Redesigning a minibinder against a bacterial DUF4160 domain-containing protein

A tryptophan on a beta strand marked the binding site on the target, a bacterial DUF4160 domain-containing protein. The site also took in other strand residues, loops, and a helix bearing leucine, arginine and tyrosine. All structures and outcomes here were computed, and none was tested experimentally.

The target sequence was: MAKSAKQNRVRGYRFFFFSREGHEPRHIHVEQAERYAKFWLDSIELVEARGFRGSELRELYSIIEEHRDKFIVAWNEHFGQ

The 83-residue starting binder, which served as the initial baseline, was: SRERRRRRLLRVIREFRWERRGGKVYFKVGGRRFVADEDSDEAFFVKEFALAAARALEGDEQAYRAARVLLELLLEEVRRRFQ

Predicted starting complex, target first:
């Protein structure tokens, strides 16, 4: 079972990585209650969504765009070392 | 089958048309024409879908996955707004 390795909370959303190594492009998971989303970080593309409304997802795009470089640095520190 | 569903999505992607004009976004999906304000959620997802779709047509499998999700979301938003 994968556990989160790094977390940030922004506007009530939890952004995190799983602790195991991934073979996928750089990505970030987003969670709020039972709602879930997954974005590729390099292109900021939504690739999985469950429970979020469109306006909430649009807000997530904005947050990820704002924090993209920090999330990529965190990814590289966790997986690329 | 998965291959049949993939061919259908790729057809939707190839046929998708949109434009921005006068503060509005015009788009066609499922044989129907729609208009949305440029600052609406629908317009946002139209633009995101179009970007992913272009890359999917060039063979980018990750973009294809994104395009599929974005189309589903766009159709849901259209259903809620335009009935």
């Amino acid at each position: 079972m994968a556990k989160s390795a790094k977390q940030n909370r922004v506007r009530g959303y939890r952004f995190f990585f799983f602790s195991r190594e991934g073979h996928e492009p750089r990505h970030i998971h987003v969670e709020q209650a039972e709602r879930y989303a997954k974005f590729w970080l390099d292109s900021i593309e939504l690739v999985e969504a469950r429970g979020f409304r469109g306006s909430e997802l649009r807000e997530l795009y904005s947050i990820i765009e704002e924090h993209r470089d920090k999330f990529i640095v965190a990814w590289n520190e966790h997986f690329g070392q | 089958s998965r291959e049949r569903r993939r061919r259908r999505l790729l057809r939707v992607i190839r046929e998708f048309r949109w434009e921005r004009r006068g503060g509005k976004v015009y788009f066609k999906v499922g044989g129907r024409r729609f208009v949305a304000d440029e600052d609406s959620d629908e317009a946002f997802f139209v633009k995101e879908f179009a970007l992913a779709a272009a890359r999917a047509l060039e063979g980018d499998e990750q973009a294809y996955r994104a395009a599929r999700v974005l189309l589903e979301l766009l159709l849901e938003e259209v259903r809620r707004r335009f009935q």

The first mutant combined Q62E and Y64R in the binder's third helix. Gln62 had rested against target Pro25 and Trp40, while Tyr64 had no steady partner. Predicted affinity was far lower. Glu62 kept the same neighbors and Arg64 found none, so the contacts did not explain the loss.

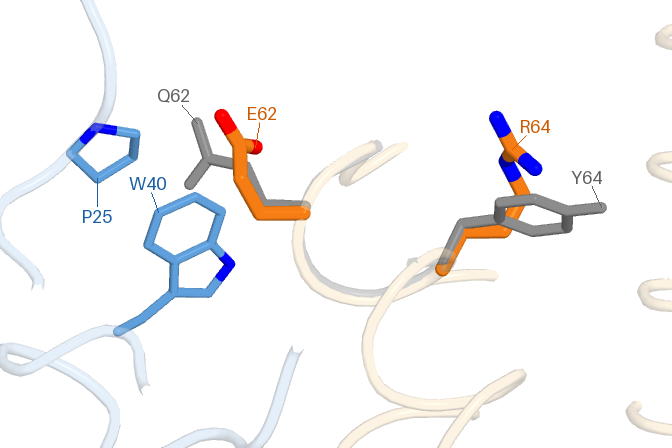
Q62E and Y64R with target Pro25 and Trp40, showing old side chains in gray, new ones in orange and target residues in blue. Throughout, dashed lines are the polar contacts of just the one model drawn; the text follows the consensus of the predictions, so the two can differ.

The substitution R55A removed an arginine in the binder's second helix that had formed a salt bridge with target Glu45. The modelled interface deteriorated sharply. No reliable binding arrangement remained, suggesting that this charge pair helped to anchor the binder.

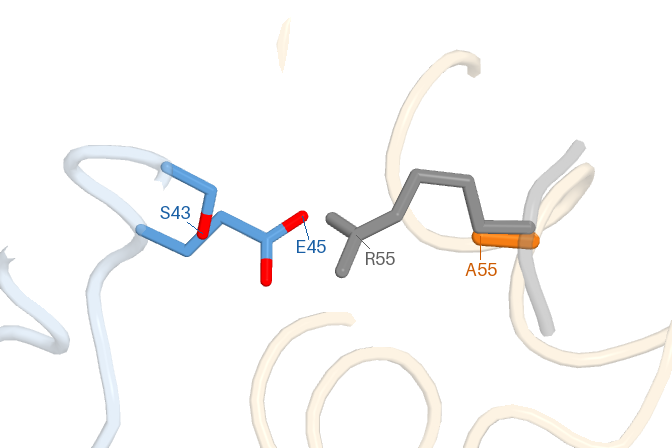
R55A with target Ser43 and Glu45.

R55E reversed the charge facing target Glu45, while L73S replaced a third-helix leucine lying against target Leu57. Predicted binding was greatly reduced, and the binder's position became uncertain. Repulsion between carboxylates and lost hydrophobic contact could both have contributed.

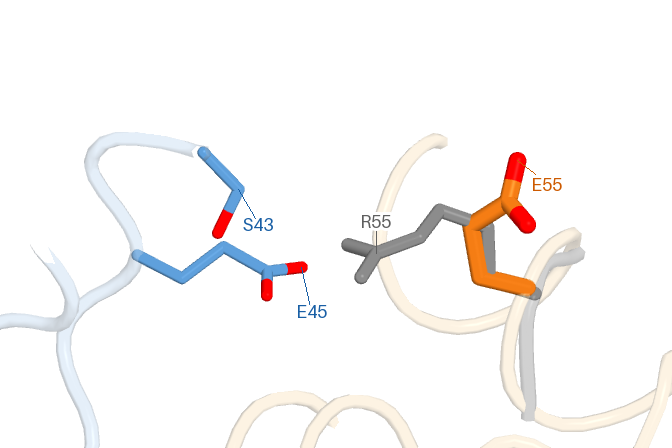
R55E laid onto the baseline pose, with target Ser43 and Glu45.

D39Y and S40Y altered two binder loop residues whose backbones had hydrogen-bonded to target Arg58. The pair was expected to hurt badly, and no dependable complex emerged. Tyrosine offers the same backbone groups, so the bulky rings may have disturbed the loop's shape or crowded the target.

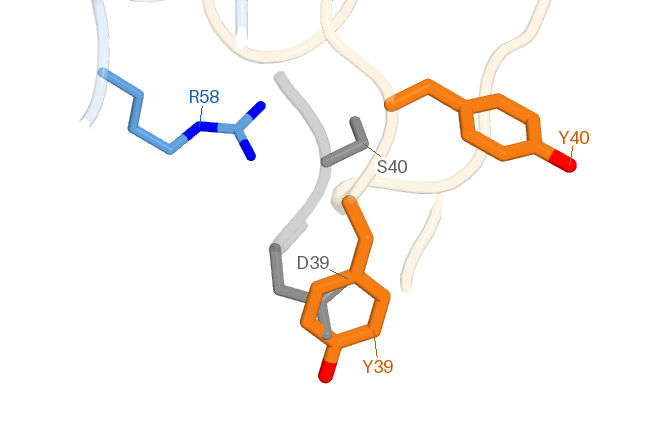
D39Y and S40Y with target Arg58.

L70N placed an amide in the third helix, where binder Leu70 had only grazed target Tyr61. Predicted binding was essentially unchanged, and the substitution was not kept. Asn70 hydrogen-bonded to Tyr61, but perhaps that bond merely replaced one to water.

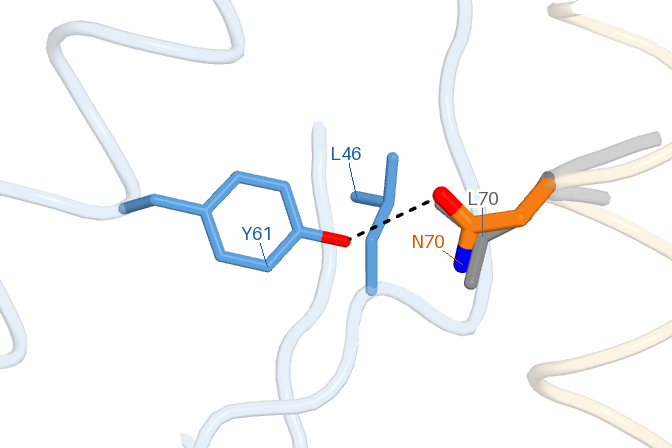
L70N with target Leu46 and Tyr61.

L73F enlarged the binder side chain resting on target Leu57. Predicted affinity stayed about level, so leucine was retained. The ring reached target Leu46 and Ala49 as well as Leu57, but binder Asp41 lost its hydrogen bond to target Ser55, and binder Val69 left target Val47. Gains and losses may have cancelled.

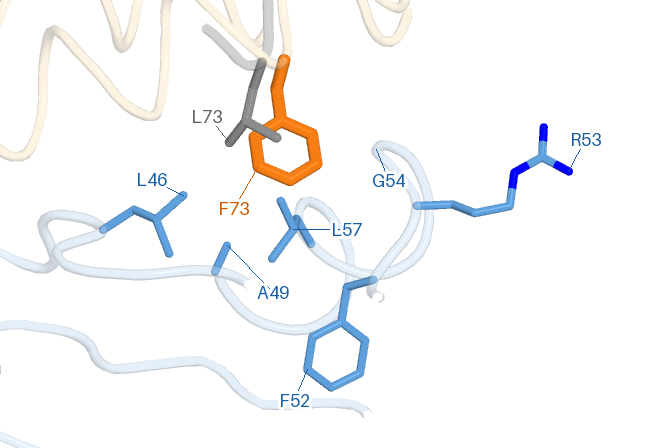
L73F with target Leu46, Ala49, Leu57 and nearby residues.

R55M exchanged the binder's partner for target Glu45 for a long, neutral side chain. The modelled interaction became far weaker, with no well-defined docking. Since methionine fared as alanine had, length without positive charge appeared insufficient.

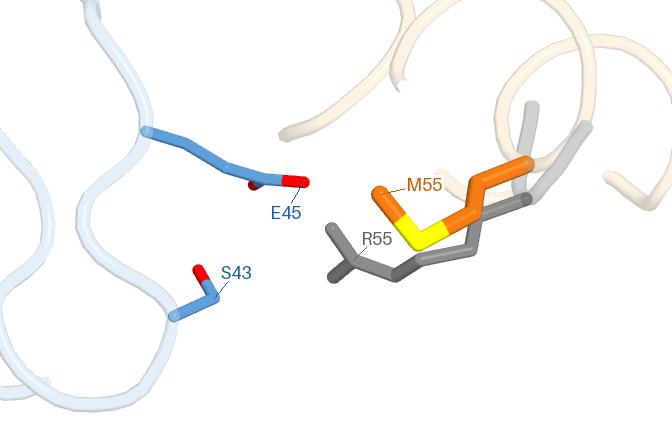
R55M with target Ser43 and Glu45.

Another mutant paired R55E, opposite target Glu45, with L70A, which trimmed the leucine brushing target Tyr61. Predicted affinity was much lower, and the binder could not be placed reliably. The broken salt bridge was the likelier cause, given the single substitutions at binder position 55, although L70A was not tested alone.

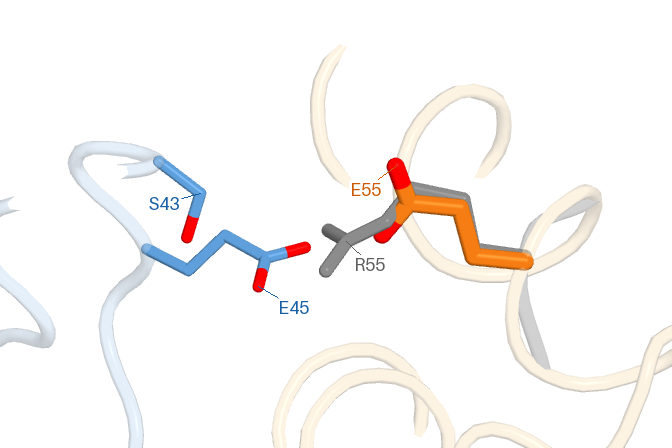
R55E superimposed on the baseline pose, with target Ser43 and Glu45.

F44E put a carboxylate in the second helix, where binder Phe44 had lain against target Arg58 and Tyr61. Predicted binding was about the same, and the baseline stood. Glu44 touched target Gly54 and formed a salt bridge with Arg58, while binder Asp41 switched its own bridge from Arg58 to target Arg53. The rearranged charge pairs may have compensated for the missing ring.

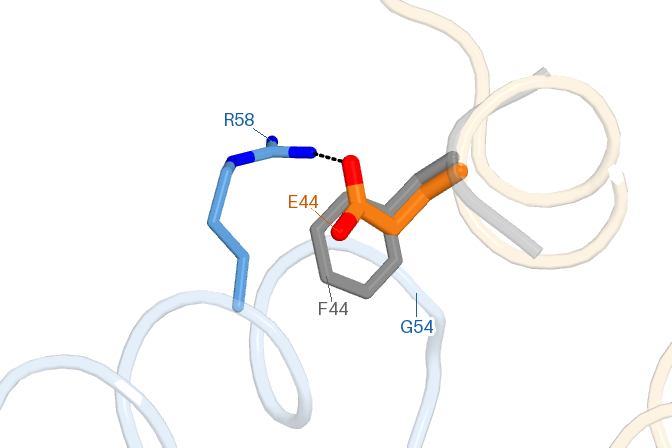
F44E with target Gly54 and Arg58, the old binder laid onto the new pose.

Q62H and L70R changed the binder's glutamine beside target Pro25 and Trp40 and its leucine near target Tyr61. The modelled interface deteriorated severely, leaving no trustworthy arrangement. A long, charged arginine might have fitted poorly, but its effect could not be separated from that of the histidine.

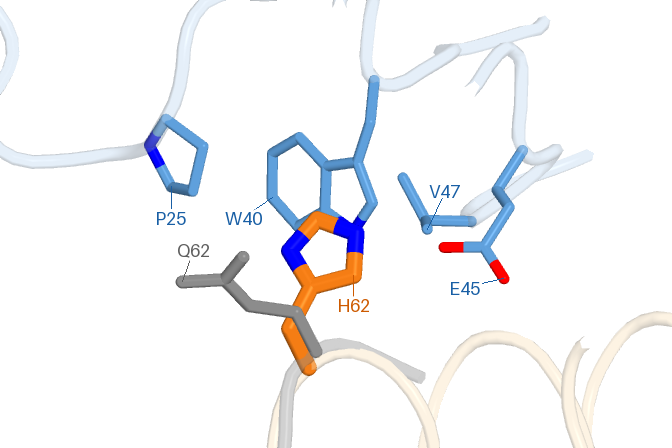
Q62H laid onto the baseline pose, with target Pro25, Trp40, Glu45 and Val47.

E48D shortened a second-helix glutamate that had leaned on target Tyr61. The substitution was expected to hurt greatly, and the binding geometry became uncertain. Because the charge was conserved, the cause may have been aspartate's shorter reach or its weaker tendency to form a helix.

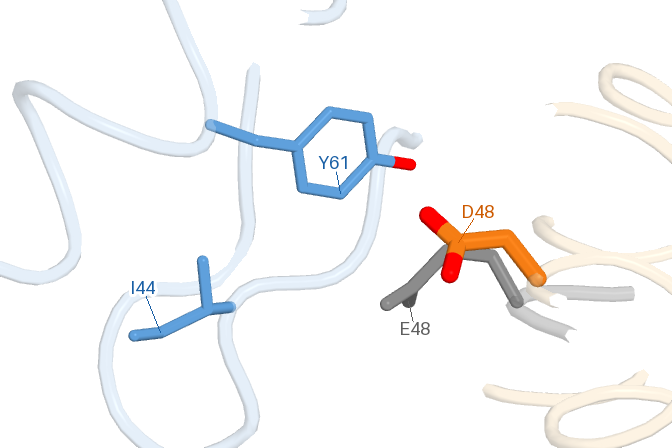
E48D with target Ile44 and Tyr61.

D39E lengthened the loop residue whose backbone bonded to target Arg58, and R55Y put a ring opposite target Glu45. Predicted binding was sharply reduced, without a convincing complex. Tyrosine could not supply the salt bridge, which fitted the earlier losses at binder position 55, though D39E might also have mattered.

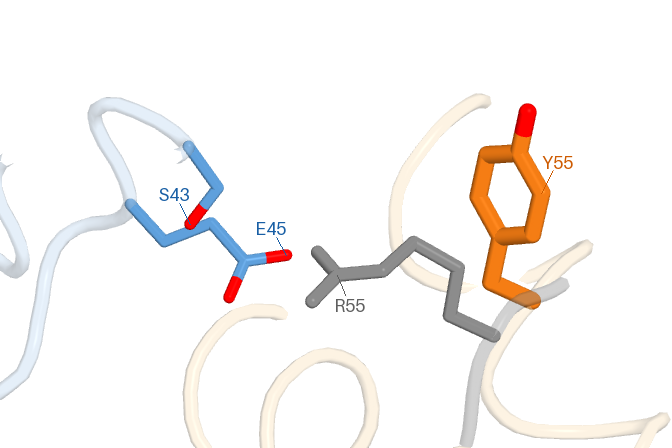
R55Y with target Ser43 and Glu45.

V69A shrank a third-helix valine that had sat against the target strand at Leu46 and Val47. Predicted affinity was higher, and this mutant became the baseline. Ala69 touched target Leu46 and Glu48, so the smaller side chain may have let the helix settle more comfortably on the strand. Elsewhere, binder Asp41 traded target Arg58 for Arg53, and binder Glu48 lost contact with target Tyr61.

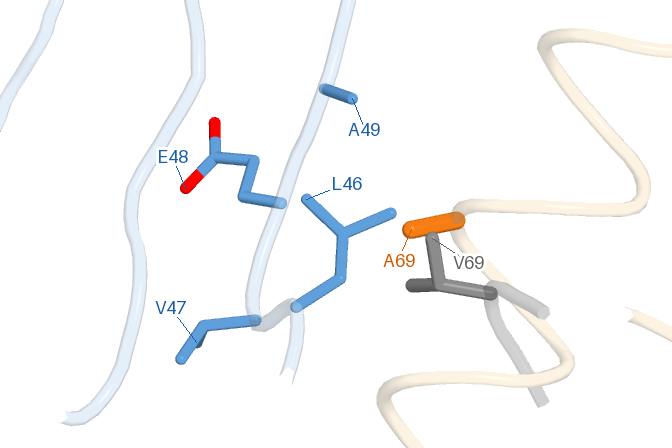
V69A with target Leu46, Val47, Glu48 and Ala49.

On this baseline, E48Q changed a binder glutamate now lacking a steady partner, and Q62P replaced the glutamine against target Trp40. The modelled interaction became weaker. The binder docked differently, with its Gln48 hydrogen-bonded to target Tyr61 and its Pro62 against target Glu48. The new bond apparently did not repay the rearrangement, which either substitution could have caused.

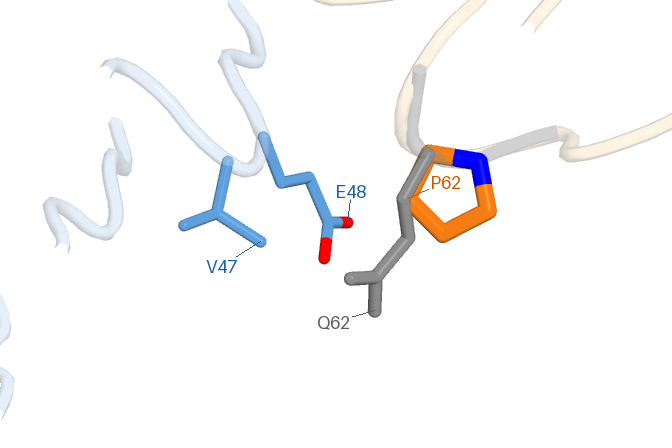
Q62P with target Val47 and Glu48, the old binder laid onto the new pose.

F45H altered a second-helix phenylalanine lying against target Arg53 and Gly54, while R80K changed a binder arginine close to the like-charged Arg53. Predicted affinity was far lower, and no reliable placement was found. Lysine preserved the charge, so the smaller, more polar ring of histidine was a plausible but unproven cause.

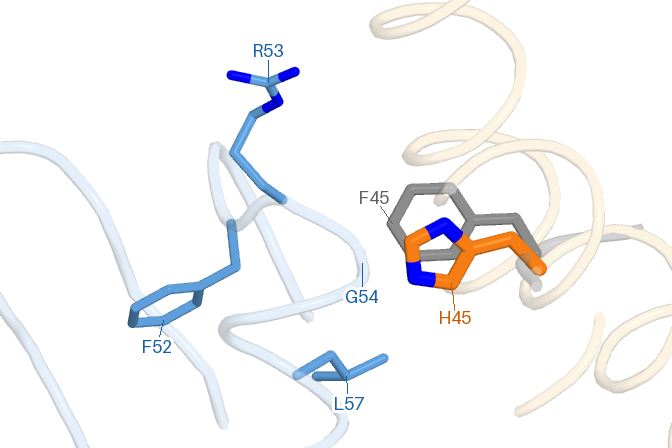
F45H laid onto the baseline pose, with target Phe52, Arg53, Gly54 and Leu57.

Q62P, beside target Trp40, was then combined with L73V, at a leucine that now rested on target Ala49 and Arg50. The modelled interface improved, and both substitutions joined V69A in the baseline. Pro62 lay against target Pro25 and Trp40 and made a backbone hydrogen bond to the tryptophan. Val73 met target Leu57, and binder Asp39 regained its backbone bond to target Arg58. Proline often stacks well on aromatic rings, and valine may have eased the fit, but neither was tested alone, and the same proline had appeared in a mutant that fared worse.

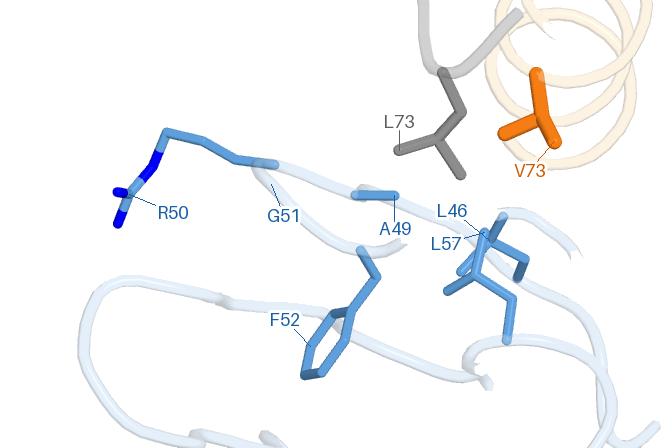
L73V with target Leu46, Ala49, Arg50, Leu57 and nearby residues.

F45A removed the binder ring that now spanned target Gly54, Leu57 and Arg58. Predicted binding was greatly reduced. Ala45 made no lasting contact, and binder Pro62 lost its hydrogen bond to target Trp40. The phenylalanine probably filled the space beside the target's glycine and steadied the wider interface.

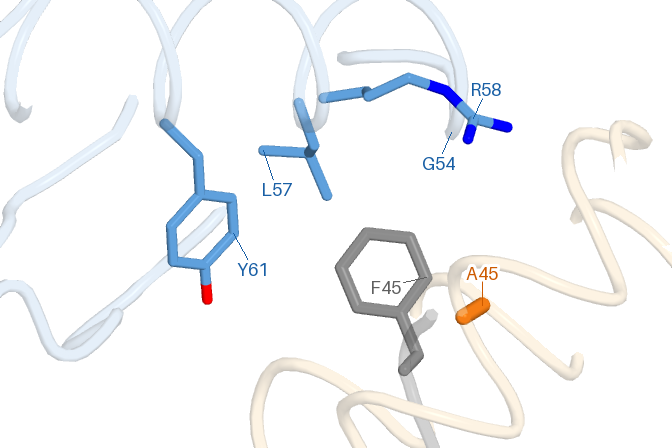
F45A with target Gly54, Leu57, Arg58 and Tyr61.

D41E lengthened a second-helix aspartate that hydrogen-bonded to the backbone of target Ser55 and paired with target Arg58, while L70F enlarged the leucine now touching target Leu46. The modelled interaction became much weaker, with no clear binding geometry. The extra methylene may have misplaced the carboxylate, although the phenylalanine could not be ruled out.

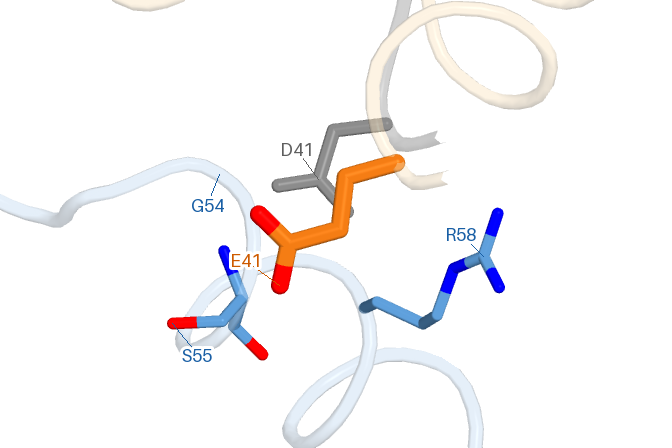
D41E with target Gly54, Ser55 and Arg58.

L70Y introduced a phenol ring where the binder's leucine met target Leu46. Predicted affinity was roughly unchanged, and the baseline was kept. Tyr70 touched target Glu45 and Leu46 and hydrogen-bonded to the Leu46 backbone, but binder Glu48 lost target Tyr61, possibly offsetting the gain.

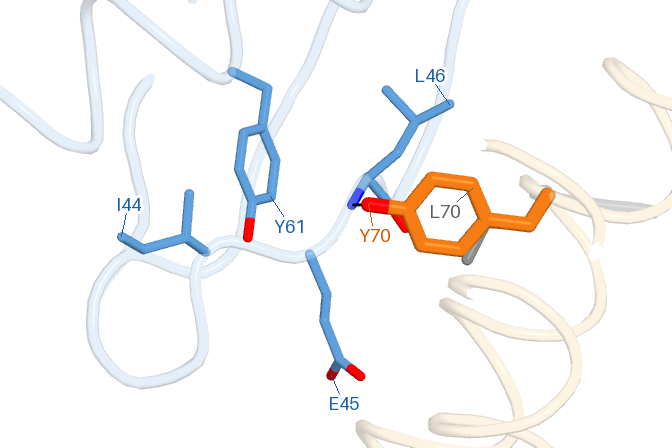
L70Y with target Ile44, Glu45, Leu46 and Tyr61.

The best design therefore carried Q62P, V69A and L73V. Its interface was modelled with confidence, and its predicted affinity was far higher than that of the starting binder.

Its sequence was: SRERRRRRLLRVIREFRWERRGGKVYFKVGGRRFVADEDSDEAFFVKEFALAAARALEGDEPAYRAARALLEVLLEEVRRRFQ

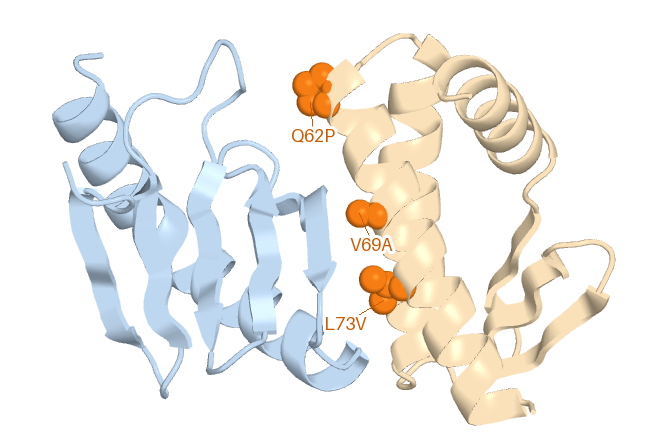
The final complex, with the target in pale blue, the binder in pale orange and the substituted side chains as orange spheres.

The predictions favored a binder that held both the target's strands and its helix. The clearest requirements were an arginine at binder position 55, paired with target Glu45, and a large hydrophobic ring at position 45, covering target Gly54, Leu57 and Arg58. Binder position 48 favored glutamate over aspartate, even though its contact with target Tyr61 was dispensable. Binder Asp39 and Asp41 engaged target Arg58 and seemed best preserved, although they were changed only in double mutants.

Along the binder's third helix, the predictions favored compact nonpolar residues: alanine at 69 against target Leu46 and Val47 and, as a pair, proline at 62 against target Trp40 and valine at 73 against target Leu57. Extra hydrogen bonds from position 70, a larger ring at 73 and a carboxylate at 44 brought no predicted gain. The changes to avoid were removing the positive charge at 55, stripping the ring from 45, shortening the glutamate at 48, and placing bulky rings at both 39 and 40.